# Mutating an antibody Fv against thioredoxin

The target was thioredoxin from unclassified Nitrospirota.

Target sequence (residues named without a prefix): MKFFEILKKNAGANGKSNEITIINVDDHTFRTEVVQSDLPVLAYLWAEWCPSCIRQSKVIDEIAGTVSQKMRIVKINVDQSRQIVQLYSIRSIPTILLIRNGLELKRMVGCKSKRAIIKIVKQSLPVINFSATPALEDQLP

Starting Fv (heavy chain H:, light chain L:, each numbered sequentially): VH: EVQLQQSGAELVKPGASVKLSCTASGFTITDYAMHWVKQRPEKGLEWIGRIYTRVGDIKYDPKFQDKATITADTSSNTAYLQLSSLTSEDTAVYYCAGGEHFELDYWGQGTTLTVSS VL: DIQMTQSPASLSASVGETVTITCRASGNLDDKLAWYQQKQGKSPQLLVYNVDKLADGVPSRFSGSGSGTQYSLKINSLQPEDFGSYYCQHGGIFTLTFGGGTKLEIK

A model of the two together, with the target as the first chain:
Amino acid sequence: MKFFEILKKNAGANGKSNEITIINVDDHTFRTEVVQSDLPVLAYLWAEWCPSCIRQSKVIDEIAGTVSQKMRIVKINVDQSRQIVQLYSIRSIPTILLIRNGLELKRMVGCKSKRAIIKIVKQSLPVINFSATPALEDQLP
Amino acid sequence: EVQLQQSGAELVKPGASVKLSCTASGFTITDYAMHWVKQRPEKGLEWIGRIYTRVGDIKYDPKFQDKATITADTSSNTAYLQLSSLTSEDTAVYYCAGGEHFELDYWGQGTTLTVSS
Amino acid sequence: DIQMTQSPASLSASVGETVTITCRASGNLDDKLAWYQQKQGKSPQLLVYNVDKLADGVPSRFSGSGSGTQYSLKINSLQPEDFGSYYCQHGGIFTLTFGGGTKLEIK
Repeated sequence: MKFFEILKKNAGANGKSNEITIINVDDHTFRTEVVQSDLPVLAYLWAEWCPSCIRQSKVIDEIAGTVSQKMRIVKINVDQSRQIVQLYSIRSIPTILLIRNGLELKRMVGCKSKRAIIKIVKQSLPVINFSATPALEDQLP
Repeated sequence: EVQLQQSGAELVKPGASVKLSCTASGFTITDYAMHWVKQRPEKGLEWIGRIYTRVGDIKYDPKFQDKATITADTSSNTAYLQLSSLTSEDTAVYYCAGGEHFELDYWGQGTTLTVSS
Repeated sequence: DIQMTQSPASLSASVGETVTITCRASGNLDDKLAWYQQKQGKSPQLLVYNVDKLADGVPSRFSGSGSGTQYSLKINSLQPEDFGSYYCQHGGIFTLTFGGGTKLEIK
């Protein structure tokens, strides 16, 4: 939770208007943030007791720094999200869902590379673009 | 060498409570989940629950939610299973096991609990 | 929740034979499937995890396979020490579930 609380704070700082804010979602906020979203949603399911989820979370952060404003990215802690886990029949973590209007379009089970995730997103939603320049790698002379 | 040493056999009356212990050596219980498993004759293995002390997470099978209480003492490297309101259905061998969340790598020797009037 | 059906419930075989035990799930397990061996009067021991990964010290005559809802444990060239009970187990996000077990007896 502390890692995601830090991300939430930084997103609220409004320092980078063209970057996507990663939102933590649970059973209480799912309808508002995911089902009622006008944008397709990349949902990342995780838990604190899941070591491979730490590696996967870093990949999700990298994607958030490069993806266009035409997609929403959310992180869902399964321990606060039993209804979401039941709704999508989640059997293991880490898991990534691509969702539009609450409907699952794609499912990625296990730890996935940035390239693999981007490939699946582009195949399903060709309008979504990804920057080639990492946000943390600024212009250095 | 990893070992899980469980407390000795228990003979208790219906309605009582019992607290079983499992002391780990060769690893620290904060590094692993500590699970409890029930085995009655001819009933196979039933997972009761587990504690993951590193993050303070405890999970139970719903069948045991009101029967079992899992705790741990990291200073003594020991996990505990408390069973309340004992009935004859609680007569079983109880195993502790250490592992990750999804599977049970190391097993204790088992503790026989007999509930008899 | 996931229900696990293990078959056969009992099996008789001779030393040197090859046997297969199956485990069927009510839903996709996403490869979170393990196998355990329990010899008479002993604690269970992990044999296989994540469908087909052998635990440390497990002989290569044991192999796991499967995907989705159907999984198998194969024991090639049975040895006298292989007789006992075998359990499949699904590791769910909130709970773990064992199959009903298979008793492997000497013919």

Every structure and every effect on binding described here came from computation, not from experiment.

## Design 1: H:R50Y

With H:R50Y in CDR-H2, the design scored about level with the starting Fv. Arginine and tyrosine both only grazed Trp49, which may explain why the swap mattered little. H:Lys59 lost its packing on Trp49 but also its proximity to the like-charged Arg82. The starting Fv remained the running best.

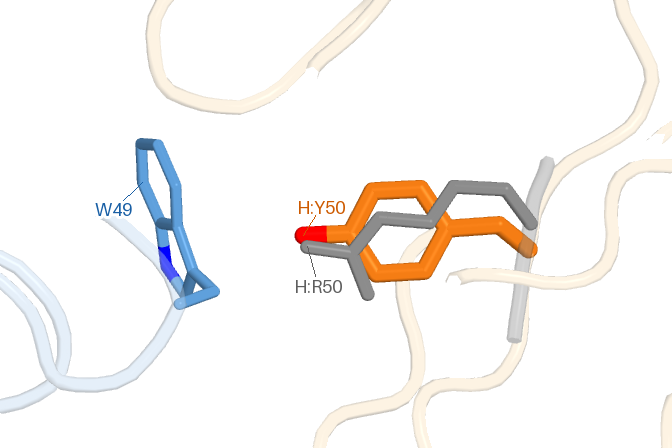
H:R50Y near Trp49, with the old side chain in gray, the new one in orange and the target in blue. Throughout, dashed lines are the polar contacts of just the one model drawn; the text goes by what most predictions agree on, which may be fewer bonds.

## Design 2: L:F94M

L:F94M, in CDR-L3, made predicted binding far weaker and was dropped. The phenylalanine had rested against Val78, Arg82 and Val85. With methionine, the complex could not be modelled confidently, so there were no new contacts to trust. A flexible chain was presumably a poor substitute for a broad, rigid ring.

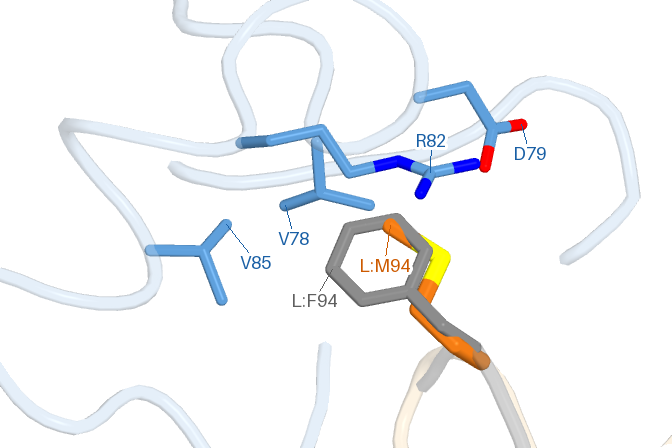
L:F94M with target residues Val78, Asp79, Arg82 and Val85.

## Design 3: H:D57N

The H:D57N design scored below the running best and was not kept. The CDR-H2 aspartate had sat close to another negative charge, Asp79, whereas asparagine hydrogen-bonded to that residue and packed on Trp49. That looked attractive locally, but H:Lys59 lost its own Trp49 contact. The aspartate may have helped position that lysine.

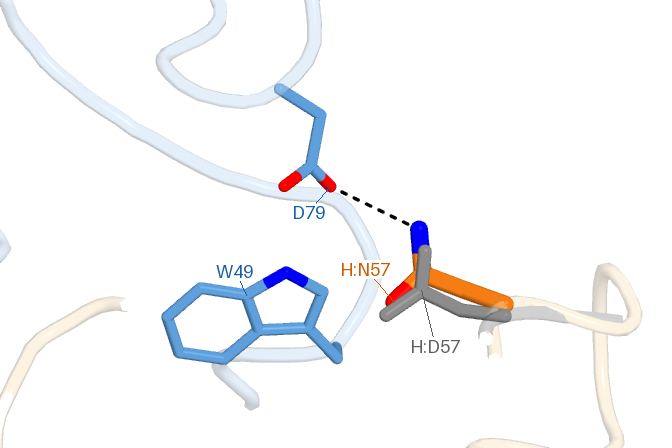
H:D57N beside Trp49 and Asp79 of the target.

## Design 4: H:E103Q

H:E103Q strengthened the modelled interaction and became the running best. Neither glutamate nor glutamine at this CDR-H3 position touched the target consistently, so the contacts did not explain the gain. Removing the charge could have acted indirectly, through loop shape or longer-range electrostatics.

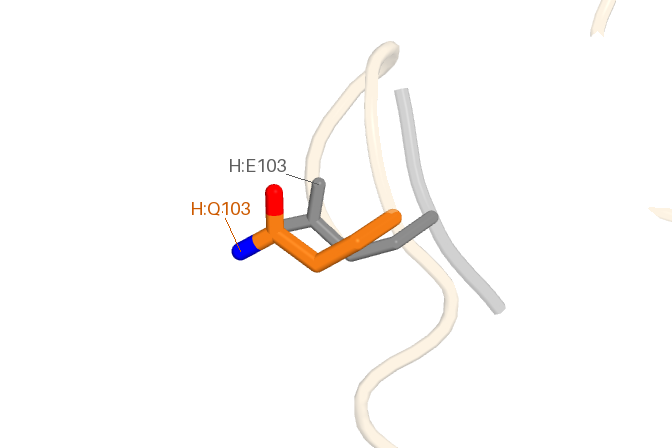
H:E103Q, with no target residue near enough to be drawn.

## Design 5: H:F102L

Carrying H:F102L, the Fv underperformed the running best in silico. The CDR-H3 phenylalanine had packed on Trp49, while the smaller leucine made no lasting target contact. L:Ile93 picked up a contact with the target's Ile93, but this evidently did not compensate, and phenylalanine stayed.

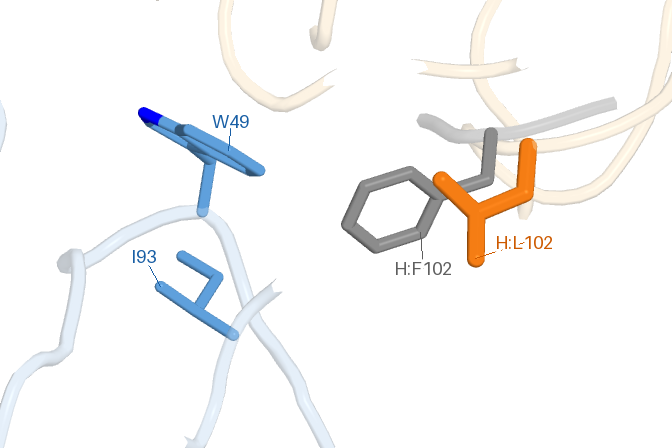
H:F102L shown with the target's Trp49 and Ile93.

## Design 6: H:F102M

H:F102M was also inferior by the score and was set aside. Methionine failed to hold the phenylalanine's contact with Trp49, and neighbouring H:His101 lost its packing there too. L:Ile93 again gained contact with the target's Ile93. Together with the leucine result, this suggested that the position needed an aromatic ring rather than just a hydrophobic side chain.

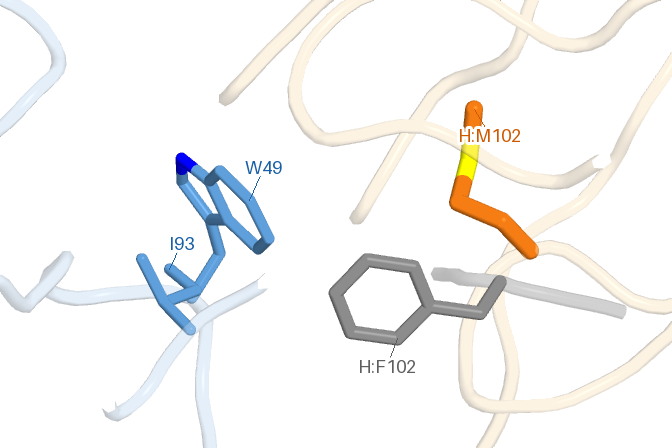
H:F102M with Trp49 and Ile93 of the target.

## Design 7: L:N28D

Predicted binding was essentially unchanged by L:N28D, which was not adopted. Both side chains at this CDR-L1 position merely brushed Arg91. Aspartate can pair with arginine, but no salt bridge appeared, perhaps because the position was too peripheral.

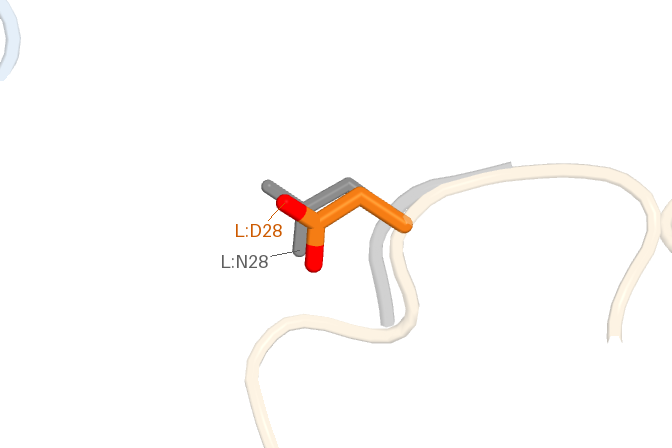
L:N28D, with no target residue within drawing range.

## Design 8: H:Y52F

H:Y52F scored about the same as the running best, which stayed in place. Tyrosine and phenylalanine both packed on Trp49 from CDR-H2. They differ only by a hydroxyl, so that group appeared to contribute little here.

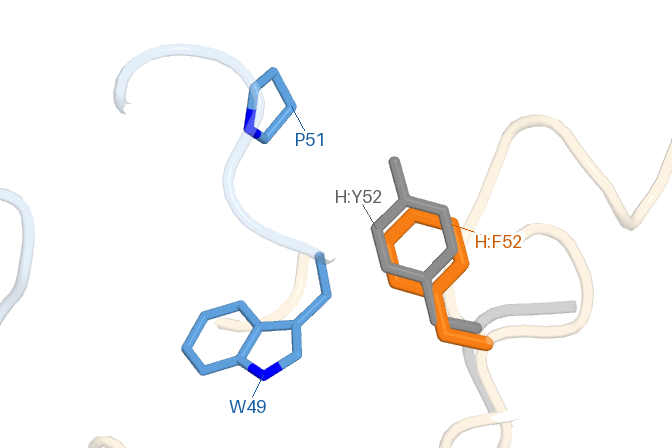
H:Y52F next to the target's Trp49 and Pro51.

## Design 9: H:D57M

The modelled interaction got much weaker with H:D57M, and the mutation was discarded. In the running best, the aspartate packed on Trp49 and lay near Asp79. Methionine packed on both, but H:Lys59 lost its Trp49 contact and its salt bridge to Asp79, and L:Ile2 came away from Arg91. Those losses probably outweighed any relief of charge repulsion.

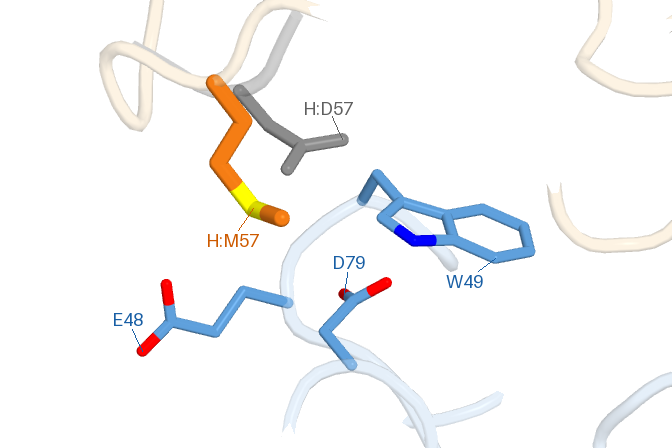
H:D57M with target residues Glu48, Trp49 and Asp79.

## Design 10: H:D57N

H:D57N, now on the H:E103Q background, scored far below the running best. Asparagine kept the aspartate's packing on Trp49 but formed no hydrogen bond to Asp79 this time, while H:Lys59 and H:Phe102 both lost their Trp49 contacts. Aspartate was retained. Every replacement had disturbed H:Lys59, hinting at a supporting role, although design 1 had lost the same lysine packing without a penalty.

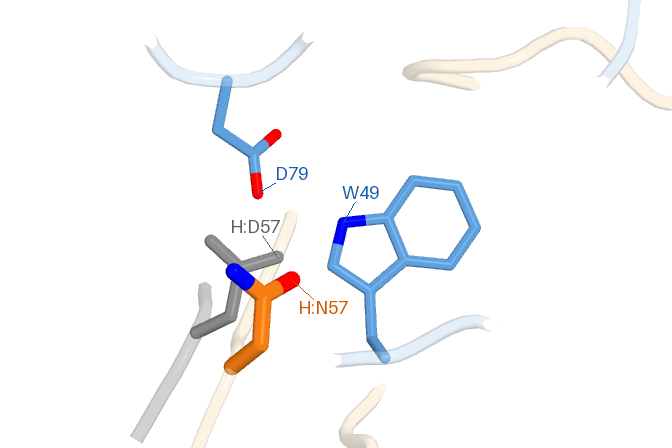
H:D57N alongside the target's Trp49 and Asp79.

## Design 11: L:K32Q

L:K32Q gave weaker predicted binding, so lysine stayed at this CDR-L1 position. Both residues packed on Ser92, leaving no obvious explanation in the contacts. The lysine's positive charge or longer reach may have mattered.

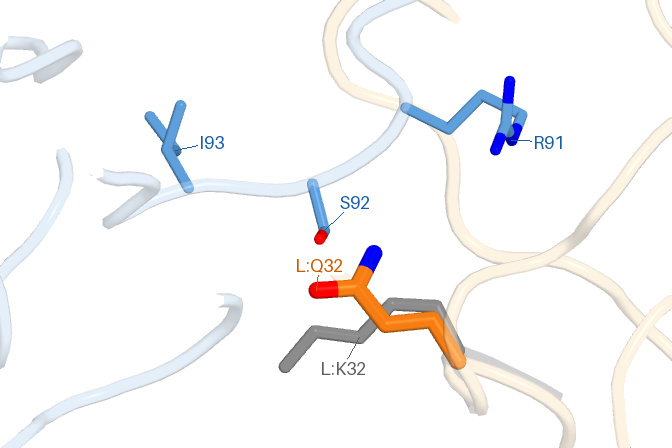
L:K32Q near the target's Arg91, Ser92 and Ile93.

## Design 12: L:F94L

The L:F94L design underperformed by a wide margin in silico and was dropped. Phenylalanine had spanned Val78, Arg82 and Val85, whereas leucine, like methionine, yielded no reliable model of the complex. Hydrophobicity alone did not seem sufficient for this patch.

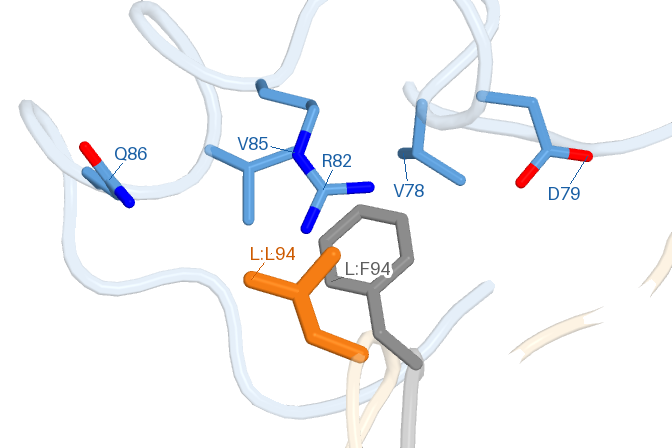
L:F94L with Val78, Asp79, Arg82, Val85 and Gln86 of the target.

## Design 13: H:R54K

H:R54K left the score about where it was and was not carried forward. Neither arginine nor lysine made a persistent target contact from this CDR-H2 site, and the positive charge was conserved. H:His101 gained a hydrogen bond to the Trp49 backbone, with no clear benefit overall.

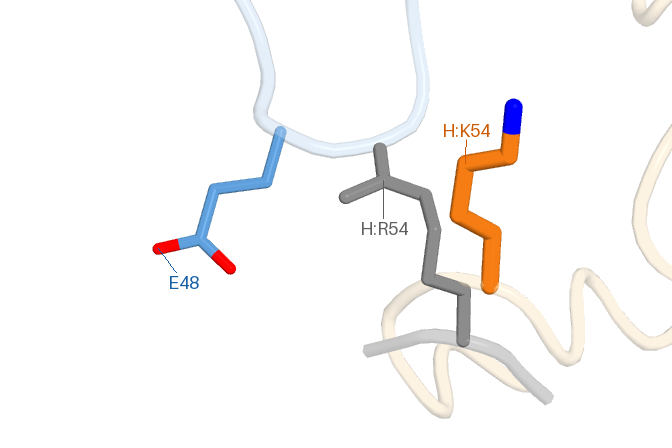
H:R54K shown with the target's Glu48.

## Design 14: H:Y52V

With H:Y52V, the design outperformed the running best in silico and replaced it, keeping H:E103Q. Valine packed on Trp49 just as tyrosine had, so the contacts alone did not account for the improvement. Since phenylalanine had made no difference, one possibility was that a compact side chain fitted against the tryptophan more comfortably than either ring.

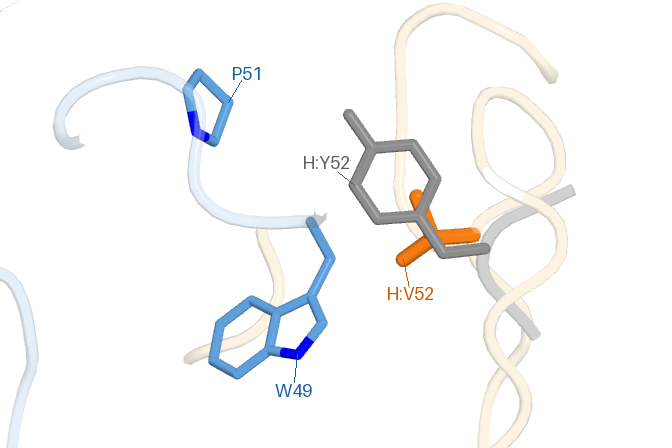
H:Y52V beside Trp49 and Pro51 of the target.

## Design 15: L:F94L

Added to the running best containing H:Y52V, L:F94L again made predicted binding far weaker and was rejected. This time the contacts could be read: leucine still packed on Arg82 but had lost Val78 and Val85. That supported the inference that the ring's breadth was needed to cover all three residues.

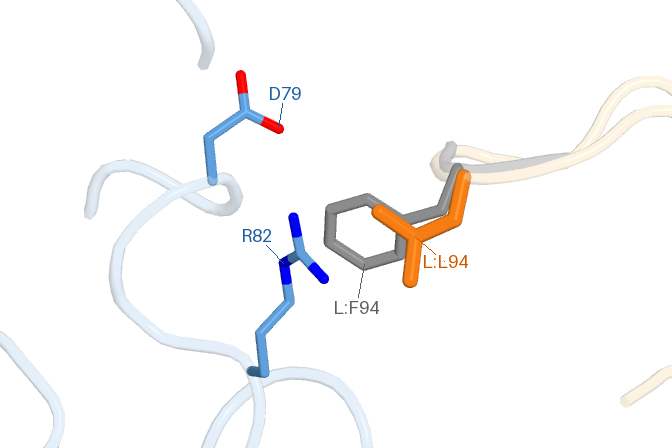
L:F94L near the target's Asp79 and Arg82, with the old binder laid onto the new pose.

## Design 16: H:F102Y

H:F102Y was superior by the score and became the running best. Where phenylalanine had packed on Trp49, tyrosine packed on Ser92 and hydrogen-bonded to the backbone of the target's Ile93. L:Asp30 also gained hydrogen bonds to the Ser92 side chain and backbone. Unlike leucine or methionine, tyrosine kept a ring and added a hydroxyl, which plausibly let it engage this loop's exposed polar groups.

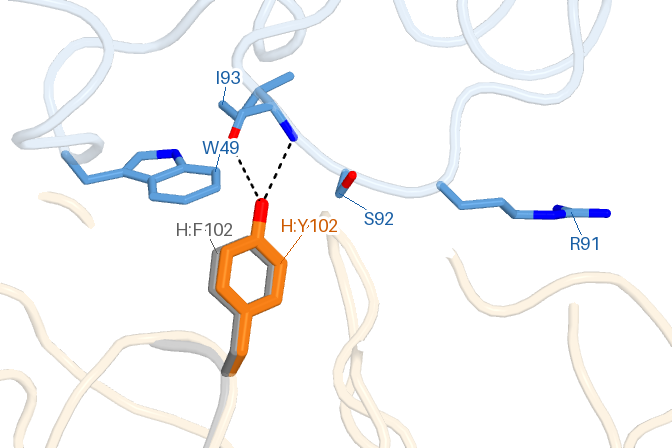
H:F102Y with the target's Trp49, Arg91, Ser92 and Ile93, the old binder overlaid on the new pose.

## The final design and what the target wants

The best design overall combined H:E103Q, H:Y52V and H:F102Y. It scored far above the starting Fv, and its interface was predicted with confidence.

Final sequence: VH: EVQLQQSGAELVKPGASVKLSCTASGFTITDYAMHWVKQRPEKGLEWIGRIVTRVGDIKYDPKFQDKATITADTSSNTAYLQLSSLTSEDTAVYYCAGGEHYQLDYWGQGTTLTVSS VL: DIQMTQSPASLSASVGETVTITCRASGNLDDKLAWYQQKQGKSPQLLVYNVDKLADGVPSRFSGSGSGTQYSLKINSLQPEDFGSYYCQHGGIFTLTFGGGTKLEIK

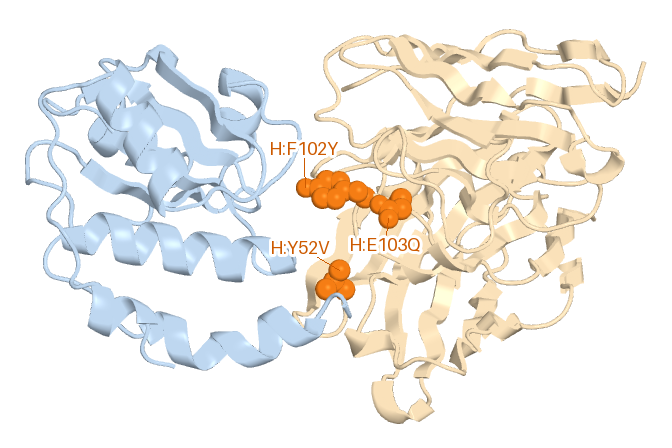
The whole final complex, with the target in pale blue, the binder in pale orange and side chains that differ from the start as orange spheres.

The modelled interface centred on Trp49, which was contacted by H:Val52, H:Val55, H:Asp57, H:Lys59, H:His101 and L:Ile93. The predictions favored compact valine over an aromatic ring at H:52. They also favored keeping H:Asp57, despite its closeness to Asp79, in a design where H:Lys59 formed a salt bridge to that target residue.

On the patch formed by Val78, Arg82 and Val85, the predictions strongly favored phenylalanine at L:94. Next to it, L:Ile93, which was never varied, bridged Trp49, Val78 and the target loop from Ile90 to Ser92. That loop suited partners offering both packing and hydrogen bonds: H:Tyr102 reached Ser92 and the Ile93 backbone, L:Asp30 bonded to Ser92, and lysine was preferred to glutamine at L:32. Away from direct contact, neutral glutamine was favored over glutamate at H:103.

The mutations to avoid, by these predictions, were leucine or methionine at L:94 or H:102, asparagine or methionine at H:57, and glutamine at L:32. The swaps tried at the marginal positions H:50, H:54 and L:28 made little computed difference.